Engineer: The target is a DUF6985 domain-containing protein from Neisseriaceae, possibly a single domain of it.

Target sequence: MLKHTIDFPLIGQLTMQGQRKIWEGRWGIPELGQDDFNVIIYGELNGPTAAQQNVLQNFYQNRNEMSGRICDELAAYLNSGEWDMPDLPEITAANIWQFLNPETIMLDNPNDKRSYYGNGTDMLLSIGWLIGGLEDCGIQIYLKNGTEFDGIGSE

Starting minibinder: MYKPYRVRVYINTEGKLRIIEEFRDEDDEDEEKLKVIEVDVNGDDELLEELAEKYDKHIRYLIRRYRR

Predicted starting complex, target first:
């Protein structure tokens, strides 16, 4: 099975195994954590689409503002008392990245049958972290087209 | 289909709770199948509690946070 590699704007090297149309890489976003994210882009055979590139560029350009909103939503969720973590201190923007470890940024493809919005245009960008001290527990932020907060969840 | 490969639970800004079950077909590893359950957080409390018990207790927080 051949490995396909491209140099993609902002993110750098993306790879696809075989013909799966799934482009993977590593992306450091210091505003969102102390480590690199795994990046998964559901693109085309020759790479992510121009529309997907635009979404990722818009997300990155707005990362400081998005980081603020994202931290507020994550902190509210983690502080909710629903997480069986009696030793977890109150989470704030000042300490949050000591407890959340970057895991995956995923961007869907509006032309794919797996498209979240299903309208041929809009894309879901999900940003996920692992919660320190909890095995197999993740928390995710969802952004419509990379710039509009569209939800928060867990895995 | 037996058990989902991955379960994601989230709420959008319109107060729609979504539970997304992802299945992988053993005969076609390239095909991913989805089952989506979508309910209004202002809807049936008994159903919402059943979903929290079945999928993820954190649904109770999402309901409380986003119920308007």
């Amino acid at each position: 099975m051949l490995k396909h590699t491209i140099d993609f704007p902002l993110i750098g090297q993306l790879t696809m195994q075989g013909q799966r149309k799934i482009w993977e890489g590593r992306w450091g976003i210091p505003e969102l954590g102390q480590d690199d994210f795994n990046v998964i882009i559901y693109g085309e055979l020759n790479g992510p689409t121009a529309a997907q590139q635009n979404v990722l560029q818009n997300f990155y350009q707005n990362r400081n503002e998005m980081s603020g909103r994202i931290c507020d939503e994550l902190a509210a969720y983690l502080n909710s008392g629903e997480w069986d973590m009696p030793d977890l201190p109150e989470i704030t923007a000042a300490n949050i990245w000591q407890f959340l470890n970057p895991e995956t940024i995923m961007l869907d493809n509006p032309n794919d049958k797996r498209s979240y919005y299903g309208n041929g245009t809009d894309m879901l960008l999900s940003i996920g972290w692992l919660i320190g001290g909890l095995e197999d527990c993740g928390i995710q932020i969802y952004l419509k087209n990379g710039t509009e907060f569209d939800g928060i969840g867990s895995e | 289909m037996y058990k989902p490969y991955r379960v994601r639970v989230y709420i959008n800004t319109e107060g729609k709770l979504r539970i997304i079950e992802e299945f992988r077909d053993e005969d076609d590893e390239d095909e991913e199948k989805l089952k989506v359950i979508e309910v209004d957080v202002n809807g049936d409390d008994e159903l919402l509690e059943e979903l929290a018990e079945k999928y993820d207790k954190h649904i109770r927080y999402l309901i409380r946070r986003y119920r308007r």

How does this design sit?

Analyst: All structures and binding effects here are computed, not measured. The binder's first strand pairs with target I152 and S154, and its Y10, R18 and I20 rest against target Y116. Its second helix covers target Y77, with binder R64 and R65 forming salt bridges to target E82 and E73.

Engineer: The first trial is D30E/H58Y. Is it predicted to be the better binder?

Analyst: No, predicted worse. In the parent sequence, loop residue D30 pairs with target R20, and helical H58 nestles against target Y77, E82 and W83. The variant has no reliable pose, so neither swap can be singled out.

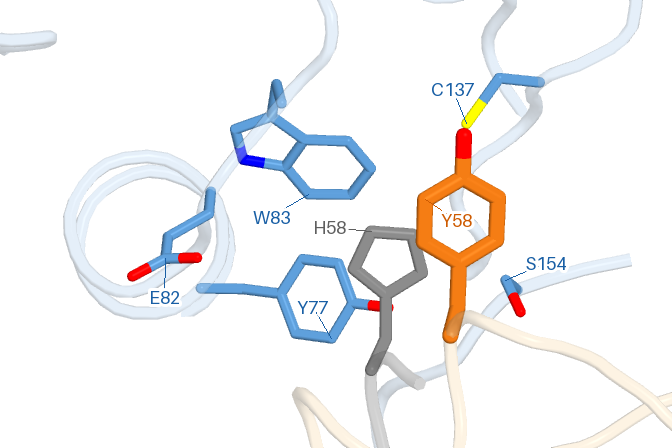
H58Y near target Y77, E82 and W83, with the old side chain gray, the new one orange and target residues blue. Dashes in these pictures mark polar contacts in a single prediction; the description keeps to bonds found in a majority of the models.

Engineer: Would V7I/R64Q bind more weakly or more strongly?

Analyst: Probably neither; the predictions are roughly equal. V7, on the first strand, only grazes target S154 and E155, while glutamine gives up the charge R64 offers target E82. The variant's placement is uncertain, so this is thin evidence that the bridge is dispensable.

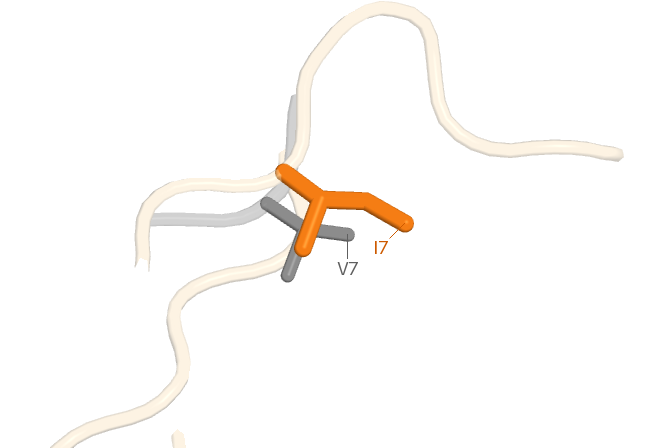
V7I, with no target residue near enough to draw.

Engineer: Is E32S/H58S beneficial, detrimental or neutral?

Analyst: Beneficial, by prediction. On the third strand, S32 loses the salt bridge to target R114. S58 keeps contact with target Y77 and hydrogen-bonds to it and to target S154. Those bonds may help, though the swaps aren't tested separately. Both enter the parent sequence.

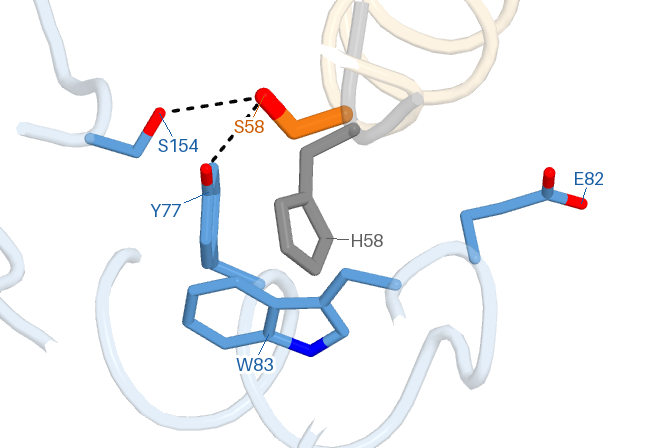
H58S beside target Y77, E82, W83 and S154.

Engineer: Is R6A/V36L predicted to improve on that?

Analyst: No, predicted worse. R6, on the first strand, forms a salt bridge with target E155, which alanine hardly reaches. On the third strand, leucine loosens the packing V36 has with target Y117. Either loss could be responsible.

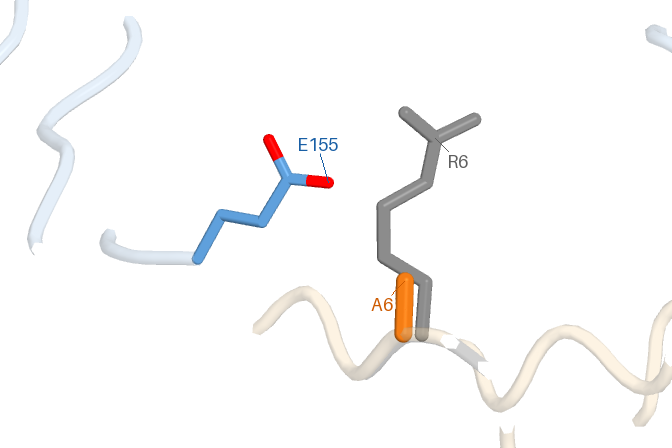
R6A beside target E155.

Engineer: Would V9H bind more weakly or more strongly?

Analyst: More strongly, the prediction says. V9, on the first strand, holds target S154 only through the backbone. Histidine keeps that pairing, packs against S154 and adds hydrogen bonds to it and to target Y77. A polar ring seems to suit these hydroxyl-bearing neighbours, and H9 is carried forward.

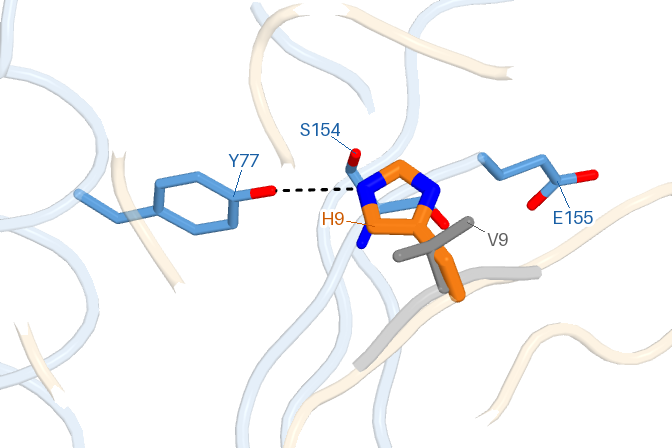
V9H with target Y77, S154 and E155.

Engineer: Which label fits K33I?

Analyst: Strongly detrimental, as modelled. Neither side chain at this third-strand position touches the target consistently. Elsewhere, binder T13 loses its backbone bond to target D150, and I20 moves from target Y117 to Y116. The effect may be indirect; local contacts don't explain it.

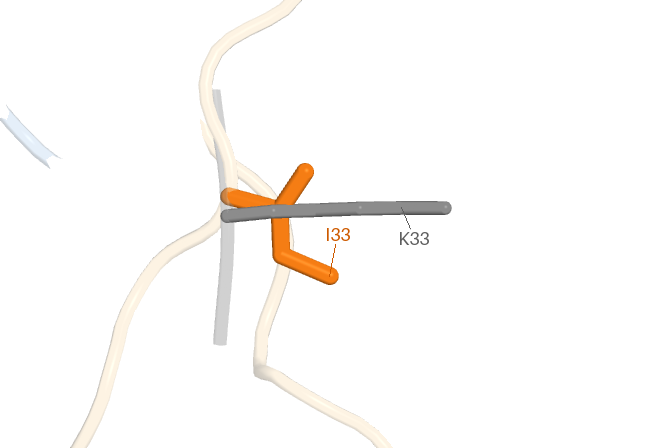
K33I, with no target residue within drawing range.

Engineer: Is V7L predicted to be the better binder?

Analyst: No, predicted far worse, with no dependable pose. V7 has little target contact to lose. Valine and isoleucine branch close to the backbone and favor strands, whereas leucine does so less, so the cause may lie in the binder's own fold.

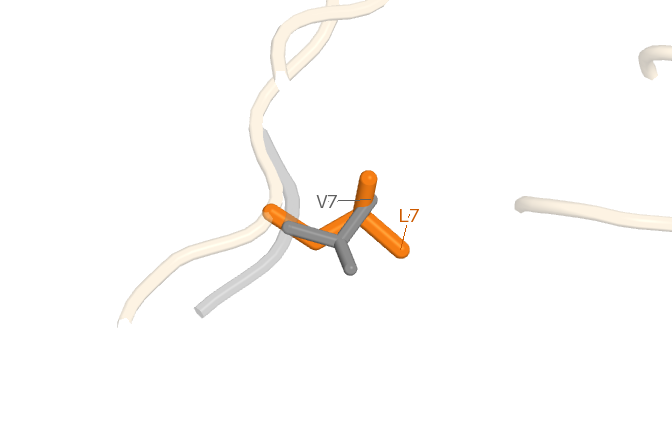
V7L, with no target residue close enough to show.

Engineer: Would S58K bind more weakly or more strongly?

Analyst: More strongly, most likely, on these predictions. Serine's hydrogen bonds to target Y77 and S154 give way to lysine packing against target Y77, E82 and W83. Its long chain plausibly suits the aromatic rings, with its charge near the glutamate. The original histidine touches the same trio, so contact alone isn't the explanation. K58 joins the parent sequence.

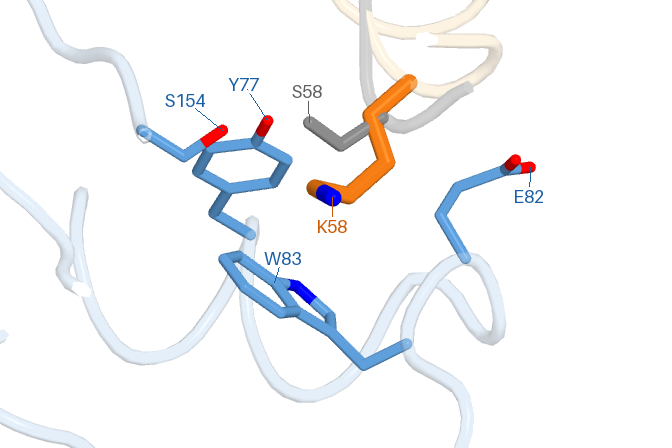
S58K among target Y77, E82, W83 and S154.

Engineer: How would you label R8E/R18V?

Analyst: Predicted to be strongly detrimental. R8, on the first strand, lies against target Q140 and forms a salt bridge with target E155. Glutamate bonds to target Y142 but puts like charges together at E155. On the second strand, V18 loses arginine's contact with target Y117. Repulsion is a suspect, but this trial can't divide the blame.

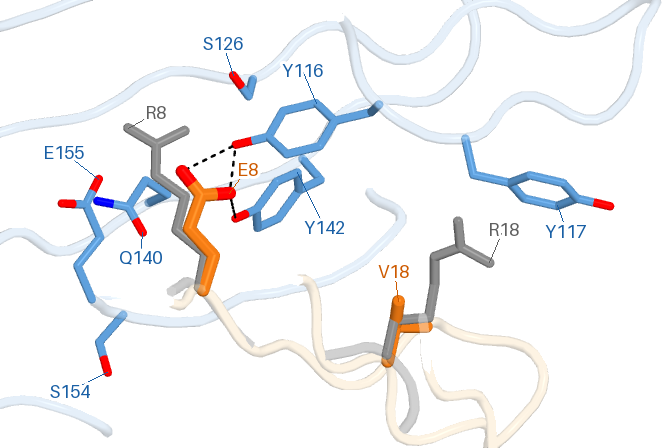
R8E/R18V with target Y116, Y117, Q140, Y142 and E155.

Engineer: Does V7F/E31M come out as the better binder?

Analyst: No, predicted far worse. F7 only brushes target E155, and loop residue M31 loses glutamate's faint contact with target R114. Binder T13 also loses its backbone bond to target D150. A bulky ring might disturb the first strand, though E31M could contribute.

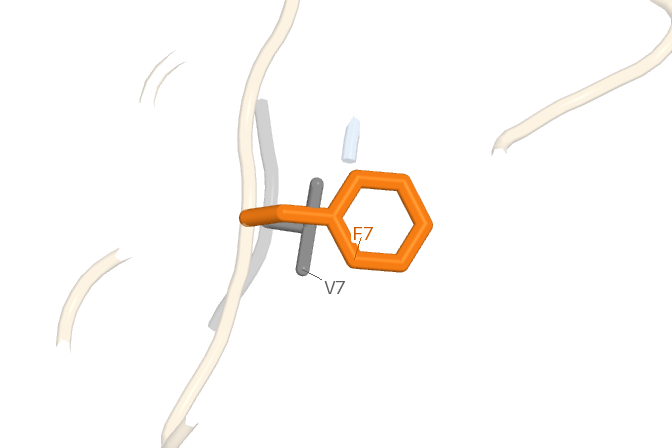
V7F, with no target residue near enough to appear.

Engineer: Would R8E alone bind more weakly or more strongly?

Analyst: Much more weakly, by prediction. Again the salt bridge to target E155 becomes a meeting of negative charges, and a hydrogen bond to target Y142 apparently can't compensate. The charge reversal is enough for a large predicted loss without R18V.

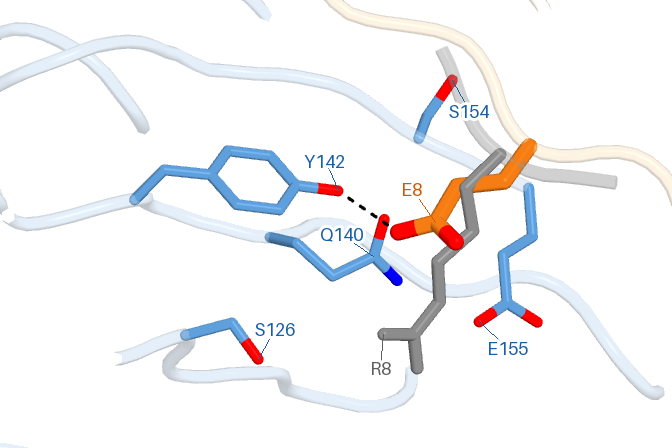
R8E near target Q140, Y142 and E155.

Engineer: What label does K33I get now that the parent sequence has K58?

Analyst: Strongly detrimental in the model. Position 33 still has no lasting target contact, yet binder T13 loses both its hydrogen bonds and its packing with target D150. That suggests a disturbance passed through the binder, by an unclear route.

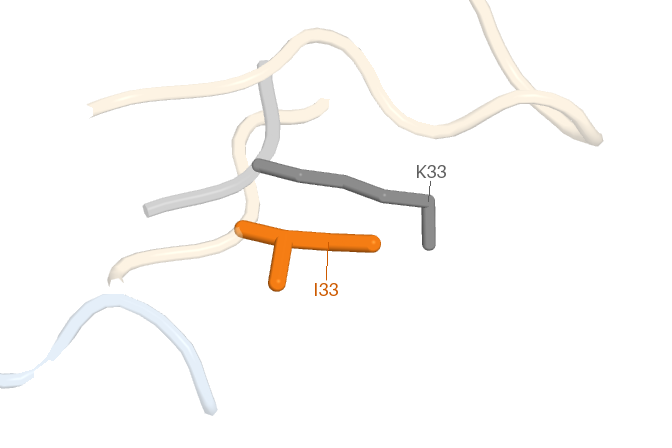
K33I, with no target residue close enough to draw.

Engineer: Is K57R/L62M predicted to bind better?

Analyst: No, predicted far worse. Both sit in the second helix. Arginine keeps the charge but loses K57's salt bridge to target D84, and methionine only skims target Y77, where L62 packs. The binder also shifts position, so these similar-looking swaps may together unsettle the helix.

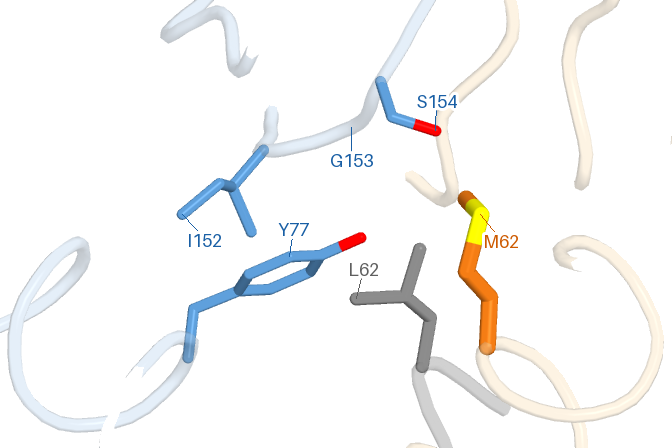
L62M near target Y77, I152, G153 and S154.

Engineer: Would T13S/R18V bind more weakly or more strongly?

Analyst: More strongly, the prediction says. In the loop after the first strand, serine gives up threonine's packing on target F149, keeps the bonds to target D150 and adds hydrogen bonding with both D150 and K144. V18 rests on target Y116, where arginine lay on Y117. Binder Y10 also gains a bond to target D150. Either swap could drive the gain, and both are kept.

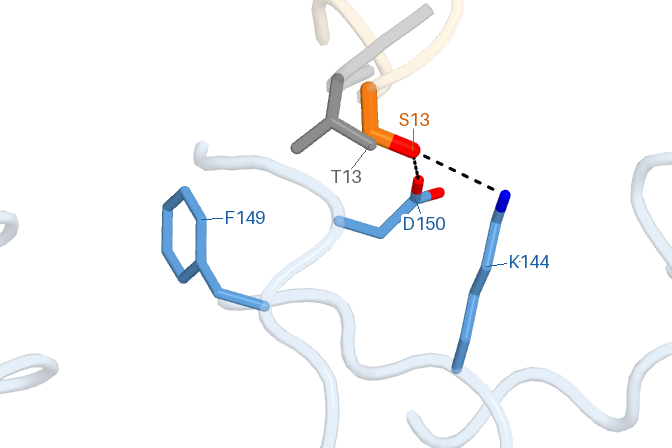
T13S beside target K144, F149 and D150.

Engineer: Is E22F/K33I beneficial, detrimental or neutral?

Analyst: Detrimental, as predicted. Neither original residue holds a steady target contact. F22, on the second strand, now meets target M106, and I33 meets target K113. However, binder S13 loses its bond to target K144 and its packing on D150, which may outweigh the additions.

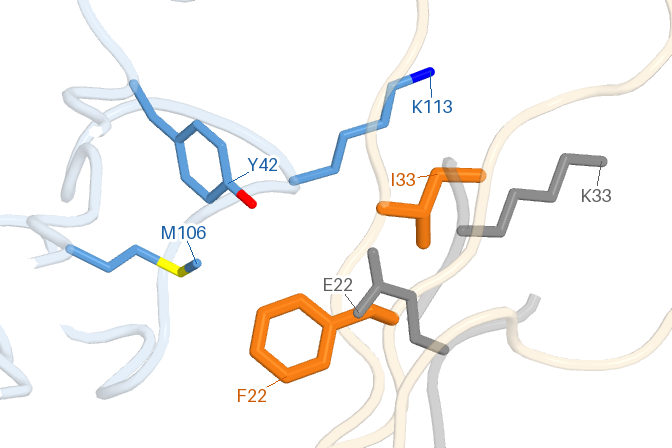
E22F/K33I with target Y42, M106 and K113.

Engineer: Is P4V/R60G predicted to be the better binder?

Analyst: No, predicted comparable. Position 4, in a loop, and position 60, in the second helix, have no persistent target contact before or after. That fits the outcome, and the parent sequence stays.

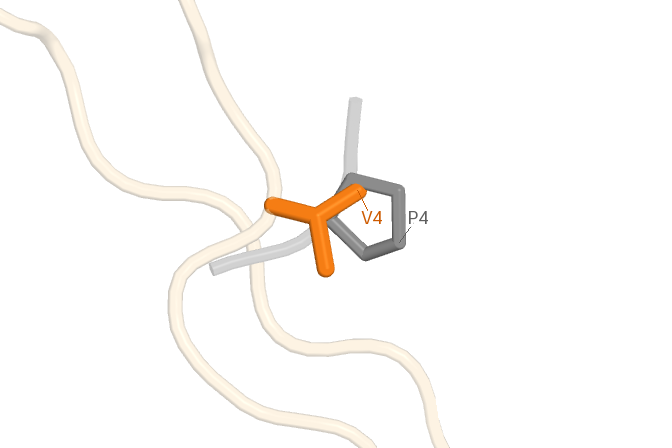
P4V, with no target residue in drawing range.

Engineer: With S13 and V18 in place, would R8E bind more weakly or more strongly?

Analyst: More weakly, by prediction, though the drop is smaller than before. Here R8 packs against target E155 without a salt bridge, perhaps leaving less to lose. Glutamate trades that contact for a hydrogen bond to target Y142, which again seems a poor exchange.

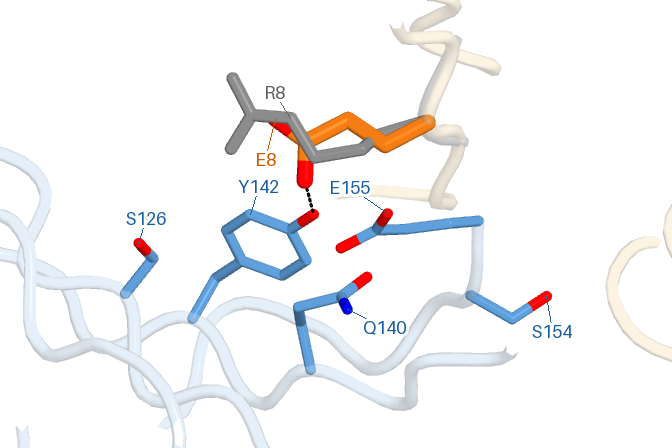
R8E with target S126, Q140, Y142 and E155.

Engineer: Which design is best overall?

Analyst: The one carrying V9H/T13S/R18V/E32S/H58K. It is predicted to bind far better than the start, with a confidently modelled interface.

Final sequence: MYKPYRVRHYINSEGKLVIIEEFRDEDDEDESKLKVIEVDVNGDDELLEELAEKYDKKIRYLIRRYRR

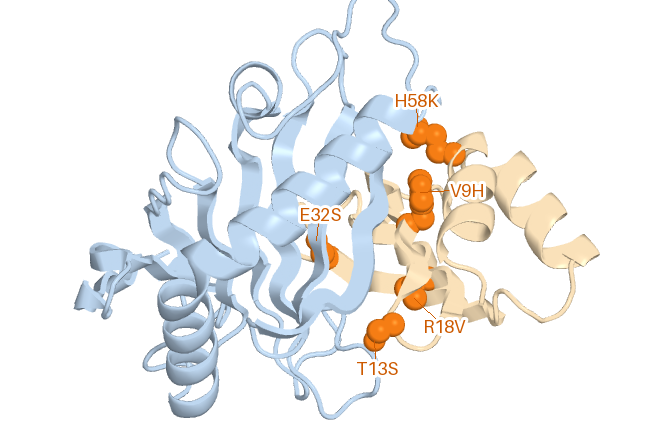
The final complex, with the target pale blue, the binder pale orange and side chains differing from the start as orange spheres.

Engineer: What does this target want from a binder?

Analyst: The predictions favor a strand running along target D150 to E155. Binder arginines at 6 and 8 suit the acidic E155, histidine at 9 bonds to S154, and a small hydroxyl side chain at 13 reaches K144 and D150. Binder Y10, V18, I20, L34 and V36 give target Y116 aromatic and hydrophobic packing.

On the helix, they favor a long lysine at 58 against target Y77, E82 and W83, with binder Y61 and L62 also covering Y77. Binder R64, R65 and Y66 supply charged or hydrogen-bonding partners for target E82 and E73, though their individual worth is unsettled.

They disfavor glutamate at binder position 8, leucine and possibly phenylalanine at 7, isoleucine at 33, and the pairs R6A/V36L and K57R/L62M. Positions 7 and 33 suggest that a residue can matter with almost no target contact of its own.